Mutating a nanobody against L-rhamnose mutarotase

The target is L-rhamnose mutarotase, an enzyme that interconverts the alpha and beta forms of rhamnose. The site spans helices, strands and loops, mixing hydrophobic and charged side chains.

Target sequence: MKRVAQVIRVRPEKLDEYRELHRNVPQPVLDTLRRCHIANYSIHLLGDRLFSYFEYHGDDLAADLARMAADEHTREWWERTDPCQQPVEEAAPGDWWTPMEQVFLME

Starting nanobody: EVQLVESGGGLVQPGRSLTLSCAASGFTISTRVMGWYRQAPGKQRELVAAILDDNAIYADSVKGRFTISRDNAKNSIYLQMNSLRPEDTALYYCAAYPSSFSGSYWGQGTQVTVSS

Structure prediction before any mutation:
Amino acid sequence: MKRVAQVIRVRPEKLDEYRELHRNVPQPVLDTLRRCHIANYSIHLLGDRLFSYFEYHGDDLAADLARMAADEHTREWWERTDPCQQPVEEAAPGDWWTPMEQVFLME
Amino acid sequence: EVQLVESGGGLVQPGRSLTLSCAASGFTISTRVMGWYRQAPGKQRELVAAILDDNAIYADSVKGRFTISRDNAKNSIYLQMNSLRPEDTALYYCAAYPSSFSGSYWGQGTQVTVSS
């Protein structure tokens, strides 16, 4: 099992839209996340920063991410959410969500 | 600015081969999931192949005929398409995904037409 934490910014003018979109995430998008072995996925807001956390229970994360991106419902969902977001200043060129270092774990 | 530029499409006869290329700029491909997708008229876009590091996955319909590869020095990916069939006719897109959710980048596509 892999624990993944990431950060991105929400565009200030899109914050209300971002919140509204996530009140009712389409079931096919949630179903795709489950088929890709994603569990305990949450997104947290502080200021203009969004912090995501999820646990991956599959055998090949890259393969599952590629399959997720092929899903039409997921691509349509990202077309709505991505315009609300922007990379953090710390992001490498071309990155969207920025991985965060795990500095402590208690199981 | 992130860009993905596909090339290498064309009209070919069944049984022949083509190599597609995708050059990336504005980011480094070495740590990202890169993929080839295709869309035939009236159909939804579907995954053809994807690669991260040395690991590749393929759609069932192309396994054994198509090979995805990556050249980090040229910041490019390739799709070797052998034993082409009429049902492989489609607009082929290069895509880049972070190793996370969303933020995908897509090229403009290159047309592959397999016809007698």

Every structure and binding outcome here comes from computation, with no experiment behind it. Residues are numbered sequentially along each chain, not by an antibody scheme. All mutations are in the nanobody, whose binding loops are CDR1, CDR2 and CDR3. Each round modifies the current lead, initially the starting nanobody, and only improvements carry forward.

Round 1 puts leucine in place of Ser100 and aspartate in place of Ser102, in CDR3. Ser100 rests against target Trp97, while Ser102 touches target Trp78 and hydrogen-bonds to target Asp82 and Trp97. Is this variant a tighter or a looser binder than the current lead?

Prediction: Looser. No reliable bound structure emerges, so repulsion between the new aspartate and target Asp82 is only a possibility.

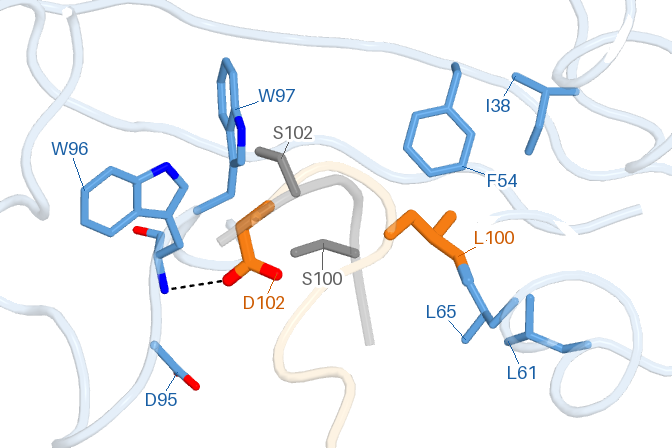
Leucine in place of Ser100 and aspartate in place of Ser102 near target Phe54 and Trp97, with old side chains gray, new ones orange and target residues blue. Only one of the repeated predictions is pictured each time, with dashes for its possible hydrogen bonds; the discussion ignores those that don't recur across predictions.

Round 2 tries tyrosine in place of Ser102, the partner of target Trp78, Asp82 and Trp97, and glutamate in place of Tyr105, a CDR3 residue lying against target Gly94. Does this impair binding?

Prediction: Yes, binding is impaired. The pose is too uncertain for contacts to explain why.

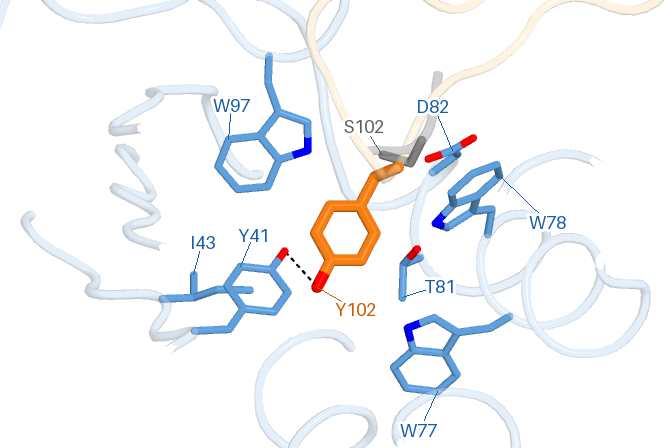
Tyrosine in place of Ser102, with target Trp78, Asp82 and Trp97.

Round 3 puts isoleucine in place of Val33, which touches target Ala66 from CDR1, and arginine in place of Asn55, a CDR2 residue without a steady partner. Does this weaken or strengthen the association?

Prediction: It strengthens it, and both mutations enter the current lead. Ile33 meets target Ala62 and Leu65, and Arg55 forms a salt bridge with target Asp60. Fuller hydrophobic packing, the charge pair or both could be responsible.

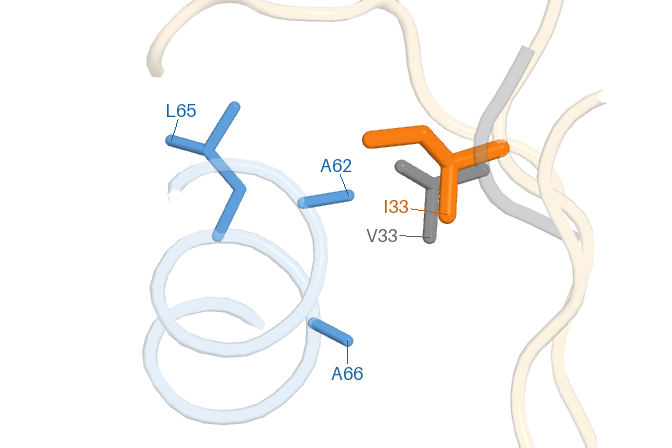
Isoleucine in place of Val33, with target Ala62, Leu65 and Ala66.

Round 4 tries arginine in place of Pro98, a CDR3 residue that only grazes target Trp96. What happens to binding?

Prediction: It likely goes up sharply, and Arg98 joins the current lead. It lies against target Trp96 and forms a salt bridge with target Asp82, which loses its hydrogen bond to binder Ser102. Binder Ser99 and Ser100 also gain packing. A long, positive side chain probably suits this spot because it can cover the ring and reach the acid.

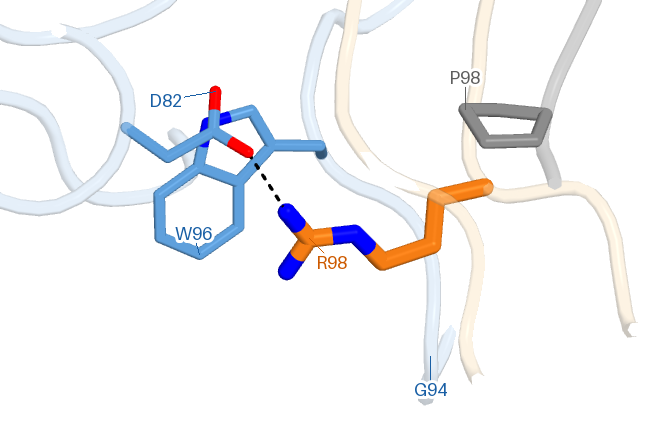
Arginine in place of Pro98, with target Asp82, Gly94 and Trp96.

Round 5 puts tryptophan in place of Phe101 and arginine in place of Ser104, in CDR3. Phe101 fills a hydrophobic pocket of target Leu33, Ile38, Tyr41, Phe54, Leu65, Met68 and Trp78, while Ser104 brushes target Ala69. Do we lose affinity?

Prediction: Yes, affinity falls steeply. Trp101 trades target Leu33, Tyr41 and Trp78 for Tyr56 and Leu61, and Arg104 reaches target Ala69 and Trp78. Binder Ser99 and Ser100 lose packing, suggesting that bulk at either mutated position displaces the loop.

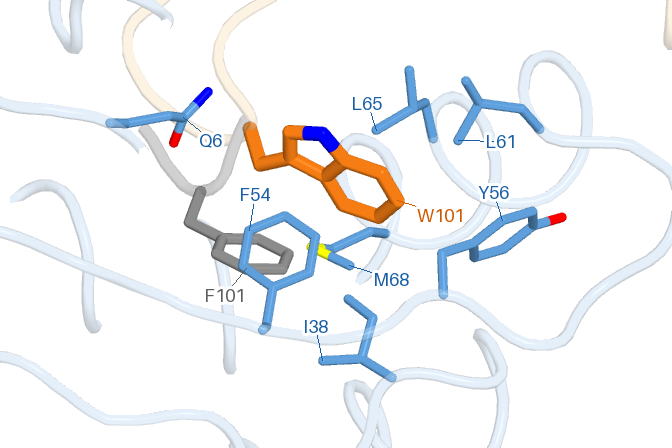
Tryptophan in place of Phe101, with target Phe54, Tyr56 and Leu61.

Round 6 tries alanine in place of Ser102, which now leans on target Trp96. With this as the only difference, would binding remain the same?

Prediction: Yes, about the same, so the current lead keeps serine. Alanine preserves the contact, implying that the hydroxyl adds little at this stage.

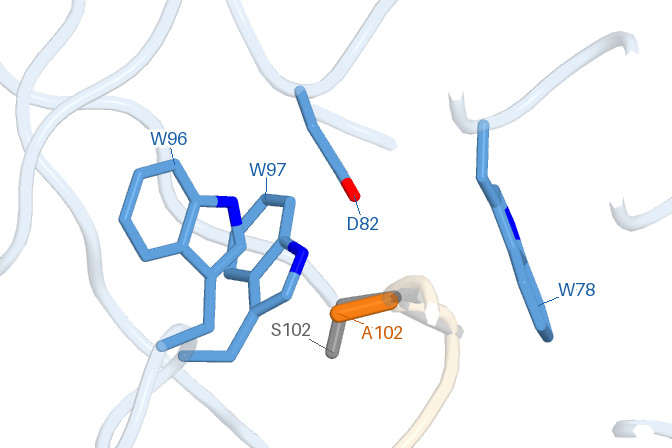
Alanine in place of Ser102, with target Asp82, Trp96 and Trp97.

Round 7 puts isoleucine in place of Gly103, whose backbone hydrogen-bonds from CDR3 to target Asp82. Is the variant a tighter or a looser binder?

Prediction: Much looser. Ile103 keeps that bond and adds packing against target Trp78 and Asp82, but binder Phe101 loses its packing with target Trp78, as does binder Ser99 with target Trp96. Glycine's small size or flexibility probably lets the loop seat properly.

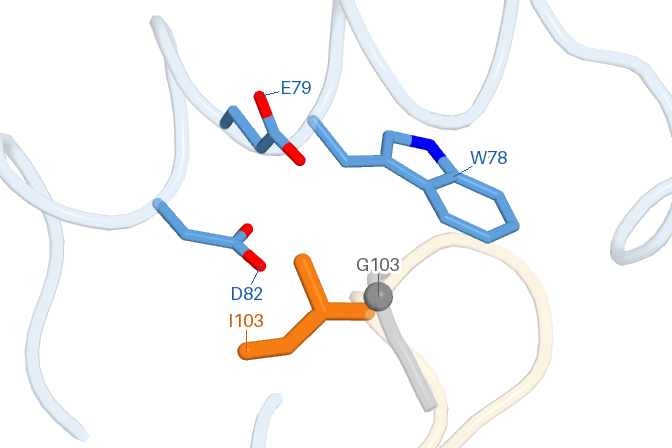
Isoleucine in place of Gly103, with target Trp78, Glu79 and Asp82.

Round 8 tries valine in place of Leu52, which touches target Ala62 from CDR2, and tyrosine in place of Arg98, the partner of target Asp82 and Trp96. Does this impair binding?

Prediction: Yes, severely. Val52 still touches target Ala62. Tyr98 lies along target Gly94, Asp95 and Trp96 and hydrogen-bonds to the glycine's backbone, which apparently cannot make up for the missing salt bridge.

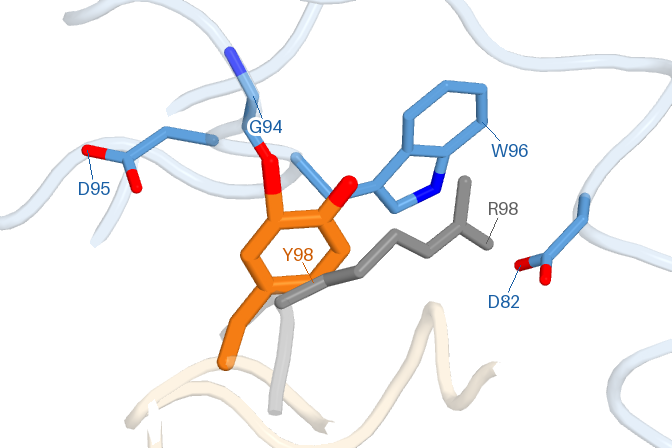
Tyrosine in place of Arg98, with target Asp82, Gly94, Asp95 and Trp96.

Round 9 combines tyrosine in place of Arg98, which pairs with target Asp82, and methionine in place of Ser104, which skims target Ala69. Does this weaken or strengthen the association?

Prediction: It weakens it greatly. Tyr98 touches target Trp96, and Met104 meets target Ala69 and Trp78. The lost salt bridge is again a likely cause, though methionine's bulk may contribute.

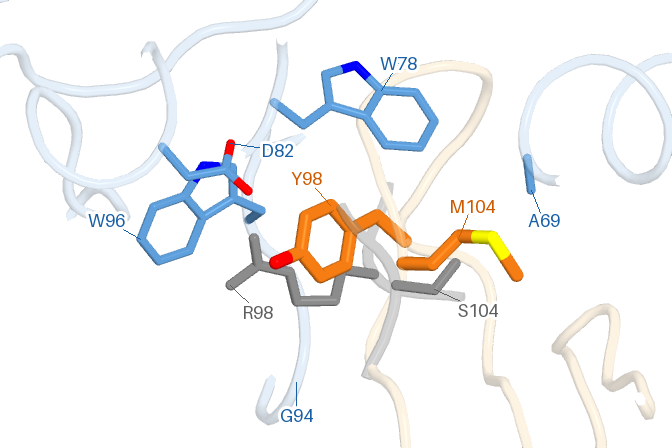
Tyrosine in place of Arg98 and methionine in place of Ser104, with target Ala69, Trp78, Asp82 and Trp96.

Round 10 puts phenylalanine in place of Ser99 and isoleucine in place of Phe101, the pocket residue. Ser99 touches target Trp96 and Trp97, hydrogen-bonding to the latter's backbone. What happens to binding?

Prediction: It likely goes down. Phe99 leaves both tryptophans for target Gln6 and Pro99, while Ile101 stays in the pocket but loses target Leu33 and Trp78. Either mutation may unsettle CDR3, whose Gly103 also releases target Asp82.

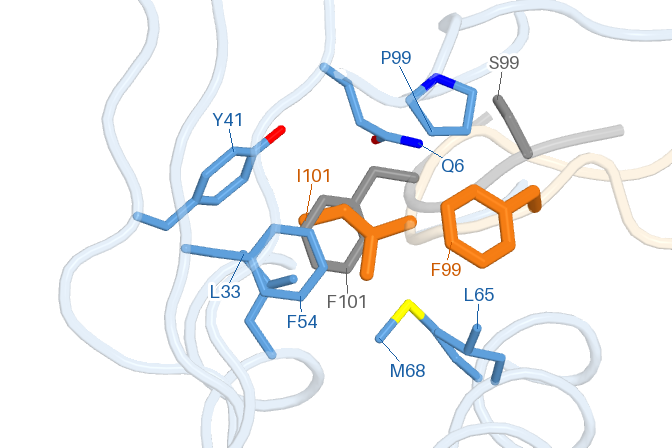
Phenylalanine in place of Ser99 and isoleucine in place of Phe101, with target Gln6, Phe54 and Pro99.

Round 11 tries methionine in place of Gly26 and valine in place of Arg32, in CDR1. Gly26 grazes target Pro93, while Arg32 hydrogen-bonds to that proline's backbone and forms a salt bridge with target Asp95. Do we lose affinity?

Prediction: Yes, a great deal. Neither new residue finds a steady partner, and losing the arginine's polar contacts is the likelier cause.

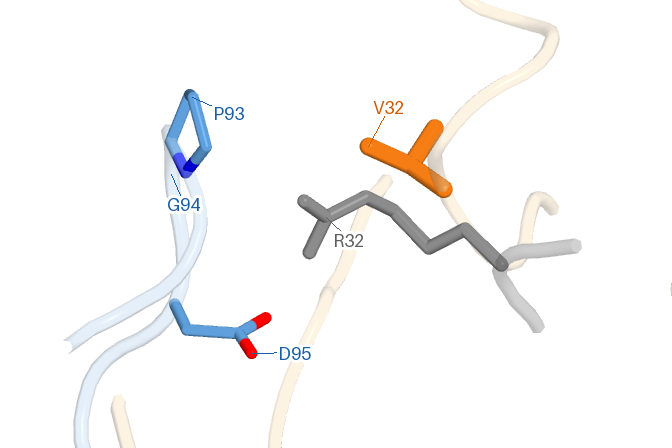
Valine in place of Arg32, with target Pro93, Gly94 and Asp95.

Round 12 puts valine in place of Arg98, the partner of target Asp82 and Trp96, and lysine in place of Tyr105, which touches and hydrogen-bonds to target Gly94. With only these differences, would binding remain the same?

Prediction: No, it would decrease. Val98 touches target Asp95 and Trp96, and Lys105 makes no lasting contact. Binder Ser102 regains its hydrogen bond to target Asp82, perhaps partly offsetting the lost salt bridge.

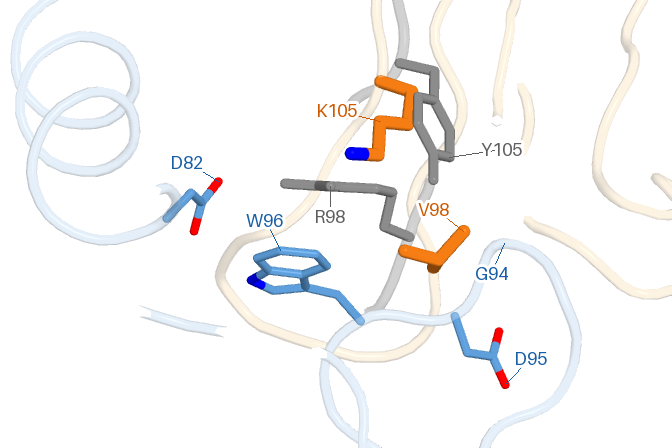
Valine in place of Arg98 and lysine in place of Tyr105, with target Asp82, Gly94, Asp95 and Trp96.

Round 13 tries tyrosine in place of Arg32, which holds target Pro93 and Asp95, and valine in place of Ile33, which touches target Ala62. Is this a tighter or a looser binder?

Prediction: Far looser. Neither new residue steadily engages the target, and binder Arg98 loses its salt bridge too. This suggests that CDR1 helps position the whole nanobody.

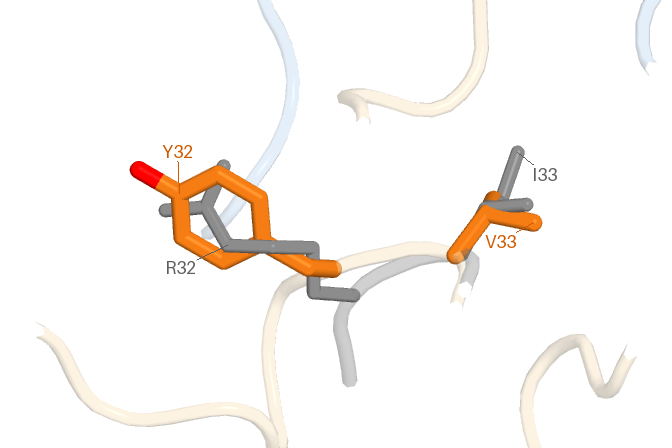
Tyrosine in place of Arg32 and valine in place of Ile33, with the old binder overlaid on the new pose and no target residue near enough to draw.

Round 14 puts phenylalanine in place of Tyr97, which touches target Leu65 from CDR3, and leucine in place of Arg98, the partner of target Asp82 and Trp96. Does this impair binding?

Prediction: Yes, greatly. Phe97 shifts to target Ala69 and Leu98 to target Gly94. Leucine's inability to pair with the acid plausibly matters, though the missing tyrosine hydroxyl may too.

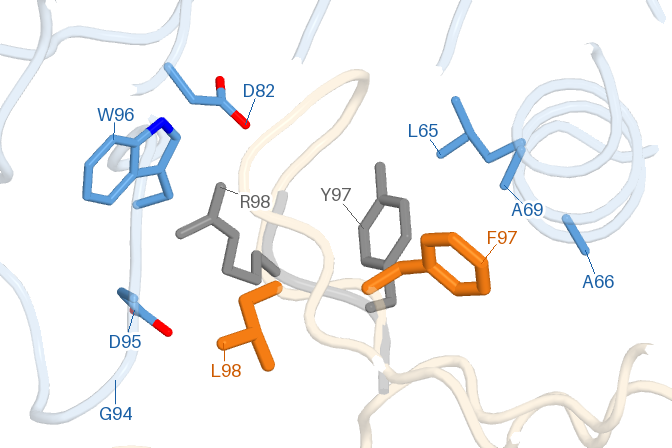
Phenylalanine in place of Tyr97 and leucine in place of Arg98, with target Leu65, Ala69, Asp82 and Gly94.

Round 15 tries alanine in place of Ser100, which touches target Phe54 and Leu65, and leucine in place of Phe101, which occupies the hydrophobic pocket. Does this weaken or strengthen the association?

Prediction: It strengthens it, and both mutations join the current lead. Ala100 keeps target Phe54 and gains a backbone hydrogen bond to target Gln6. Leu101 contacts target Leu33, Ile38, Tyr41, Phe54 and Met68, retaining the backbone hydrogen bond to target Trp78 that the tryptophan and isoleucine variants lack. The compact pair may seat better, but neither mutation can be credited alone.

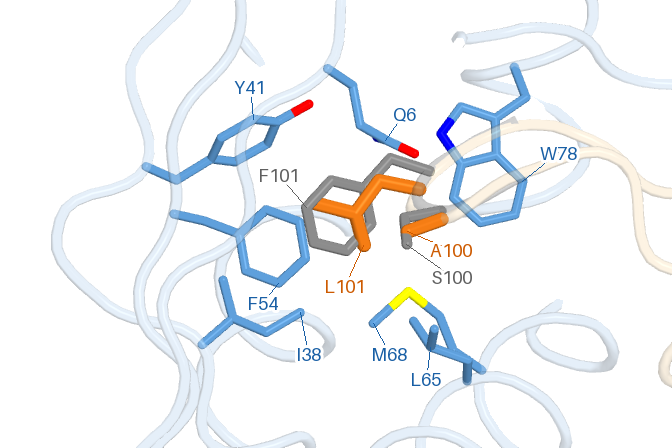
Alanine in place of Ser100 and leucine in place of Phe101, with target Gln6, Tyr41, Phe54 and Trp78.

Round 16 puts threonine in place of Ser99, which sits against target Trp96 and Trp97, and lysine in place of Tyr105, which hydrogen-bonds to target Gly94. What happens to binding?

Prediction: It likely drops sharply. Thr99 moves to target Gln6, Leu61 and Leu65, while Lys105 only skims target Gly94 and Trp96. CDR3 appears to rearrange, and either mutation could be the trigger.

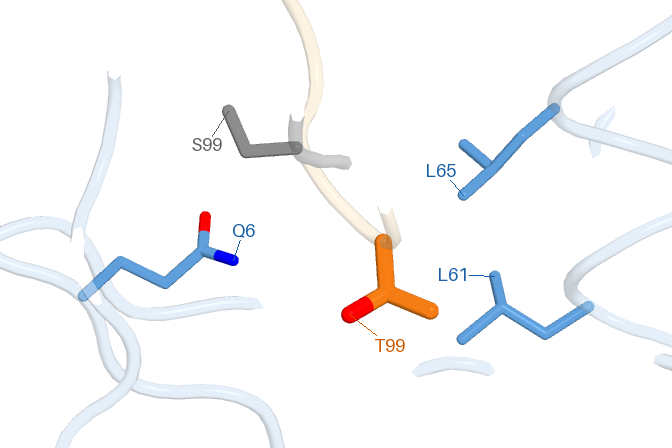
Threonine in place of Ser99, with target Gln6, Leu61 and Leu65 and the old binder overlaid on the new pose.

Round 17 tries lysine in place of Arg98, which pairs with target Asp82 and both touches target Trp96 and shares a backbone hydrogen bond with it. Do we lose affinity?

Prediction: No, affinity is about the same, and the current lead retains arginine. Lysine reproduces these contacts, suggesting that positive charge on a long side chain is what matters.

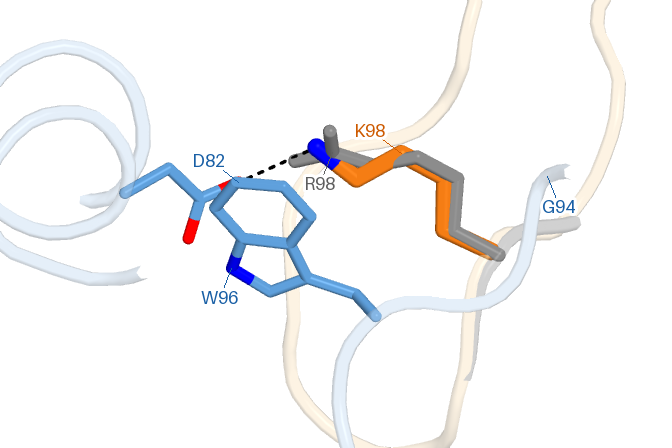
Lysine in place of Arg98, with target Asp82, Gly94 and Trp96.

Round 18 puts valine in place of Ala50, which brushes target Ala66 from CDR2, and isoleucine in place of Arg98, the partner of target Asp82 and Trp96. With only these differences, would binding remain the same?

Prediction: No, it would decrease greatly. There is no dependable pose to interpret, although the result agrees with other losses of this positive charge.

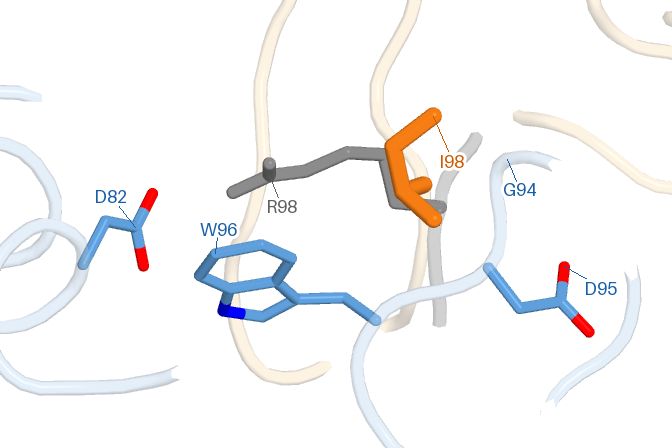
Isoleucine in place of Arg98, with target Asp82, Asp95 and Trp96.

Round 19 tries tryptophan in place of Arg55, which pairs with target Asp60, and glutamate in place of Ser102, which touches target Trp96. Is this a tighter or a looser binder than the current lead?

Prediction: Much looser. Trp55 hydrogen-bonds to target Asp60 and covers target Ala62 and Ala63. Glu102 hydrogen-bonds to target Gln85 and Trp97 but sits near target Asp82, which loses its bond to binder Gly103. Repulsion between the acids and the lost salt bridge may both contribute.

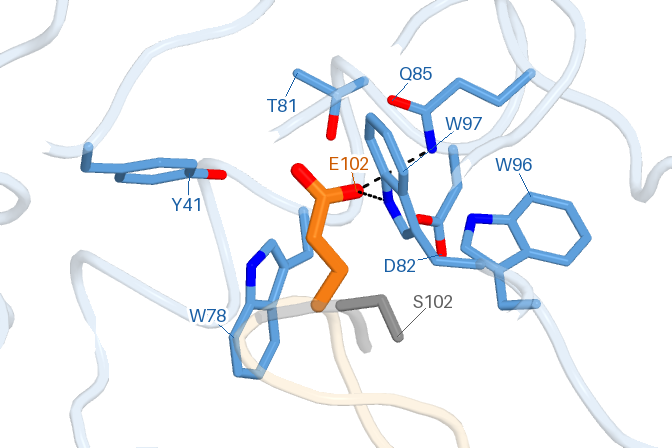
Glutamate in place of Ser102, with target Asp82, Gln85 and Trp97.

The best design overall comes from round 15 and carries Ile33, Arg55, Arg98, Ala100 and Leu101. It is predicted to bind far better than the start, with a confidently modelled interface.

Final nanobody: EVQLVESGGGLVQPGRSLTLSCAASGFTISTRIMGWYRQAPGKQRELVAAILDDRAIYADSVKGRFTISRDNAKNSIYLQMNSLRPEDTALYYCAAYRSALSGSYWGQGTQVTVSS

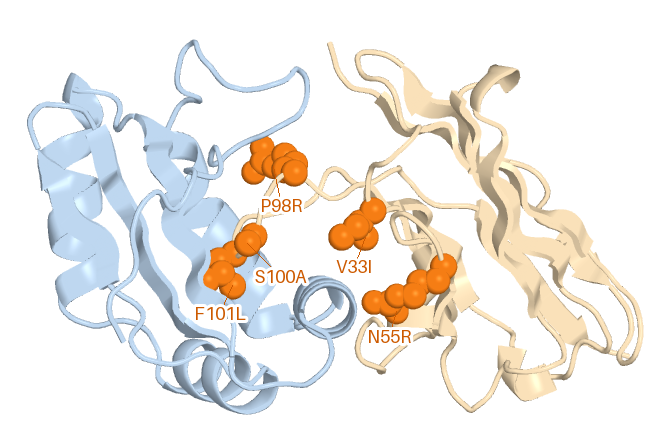
The final complex, with the target pale blue, the binder pale orange and side chains that differ from the start as orange spheres.

What does this target want from a binder? The predictions favor positive side chains facing its aspartates: binder Arg32 at target Asp95, binder Arg55 at target Asp60 and, best supported, arginine or lysine at binder position 98 reaching target Asp82. For the hydrophobic pocket they favor binder Leu101 together with Ala100, flanked by serine at 99, serine or alanine at 102 and glycine at 103. Binder Ile33 and Leu52 supply hydrophobic contact with target Ala62, and binder Tyr105 holds target Gly94.

The predictions disfavor uncharged residues at binder position 98 and bulk at 103. Less certainly, because the mutations come in pairs, they disfavor losing binder Arg32 or Tyr105, an acid at 102, tryptophan or isoleucine at 101, and larger side chains at 99, 100, 102 or 104. New contacts seem to be worth little when they pull CDR3 away from its existing ones.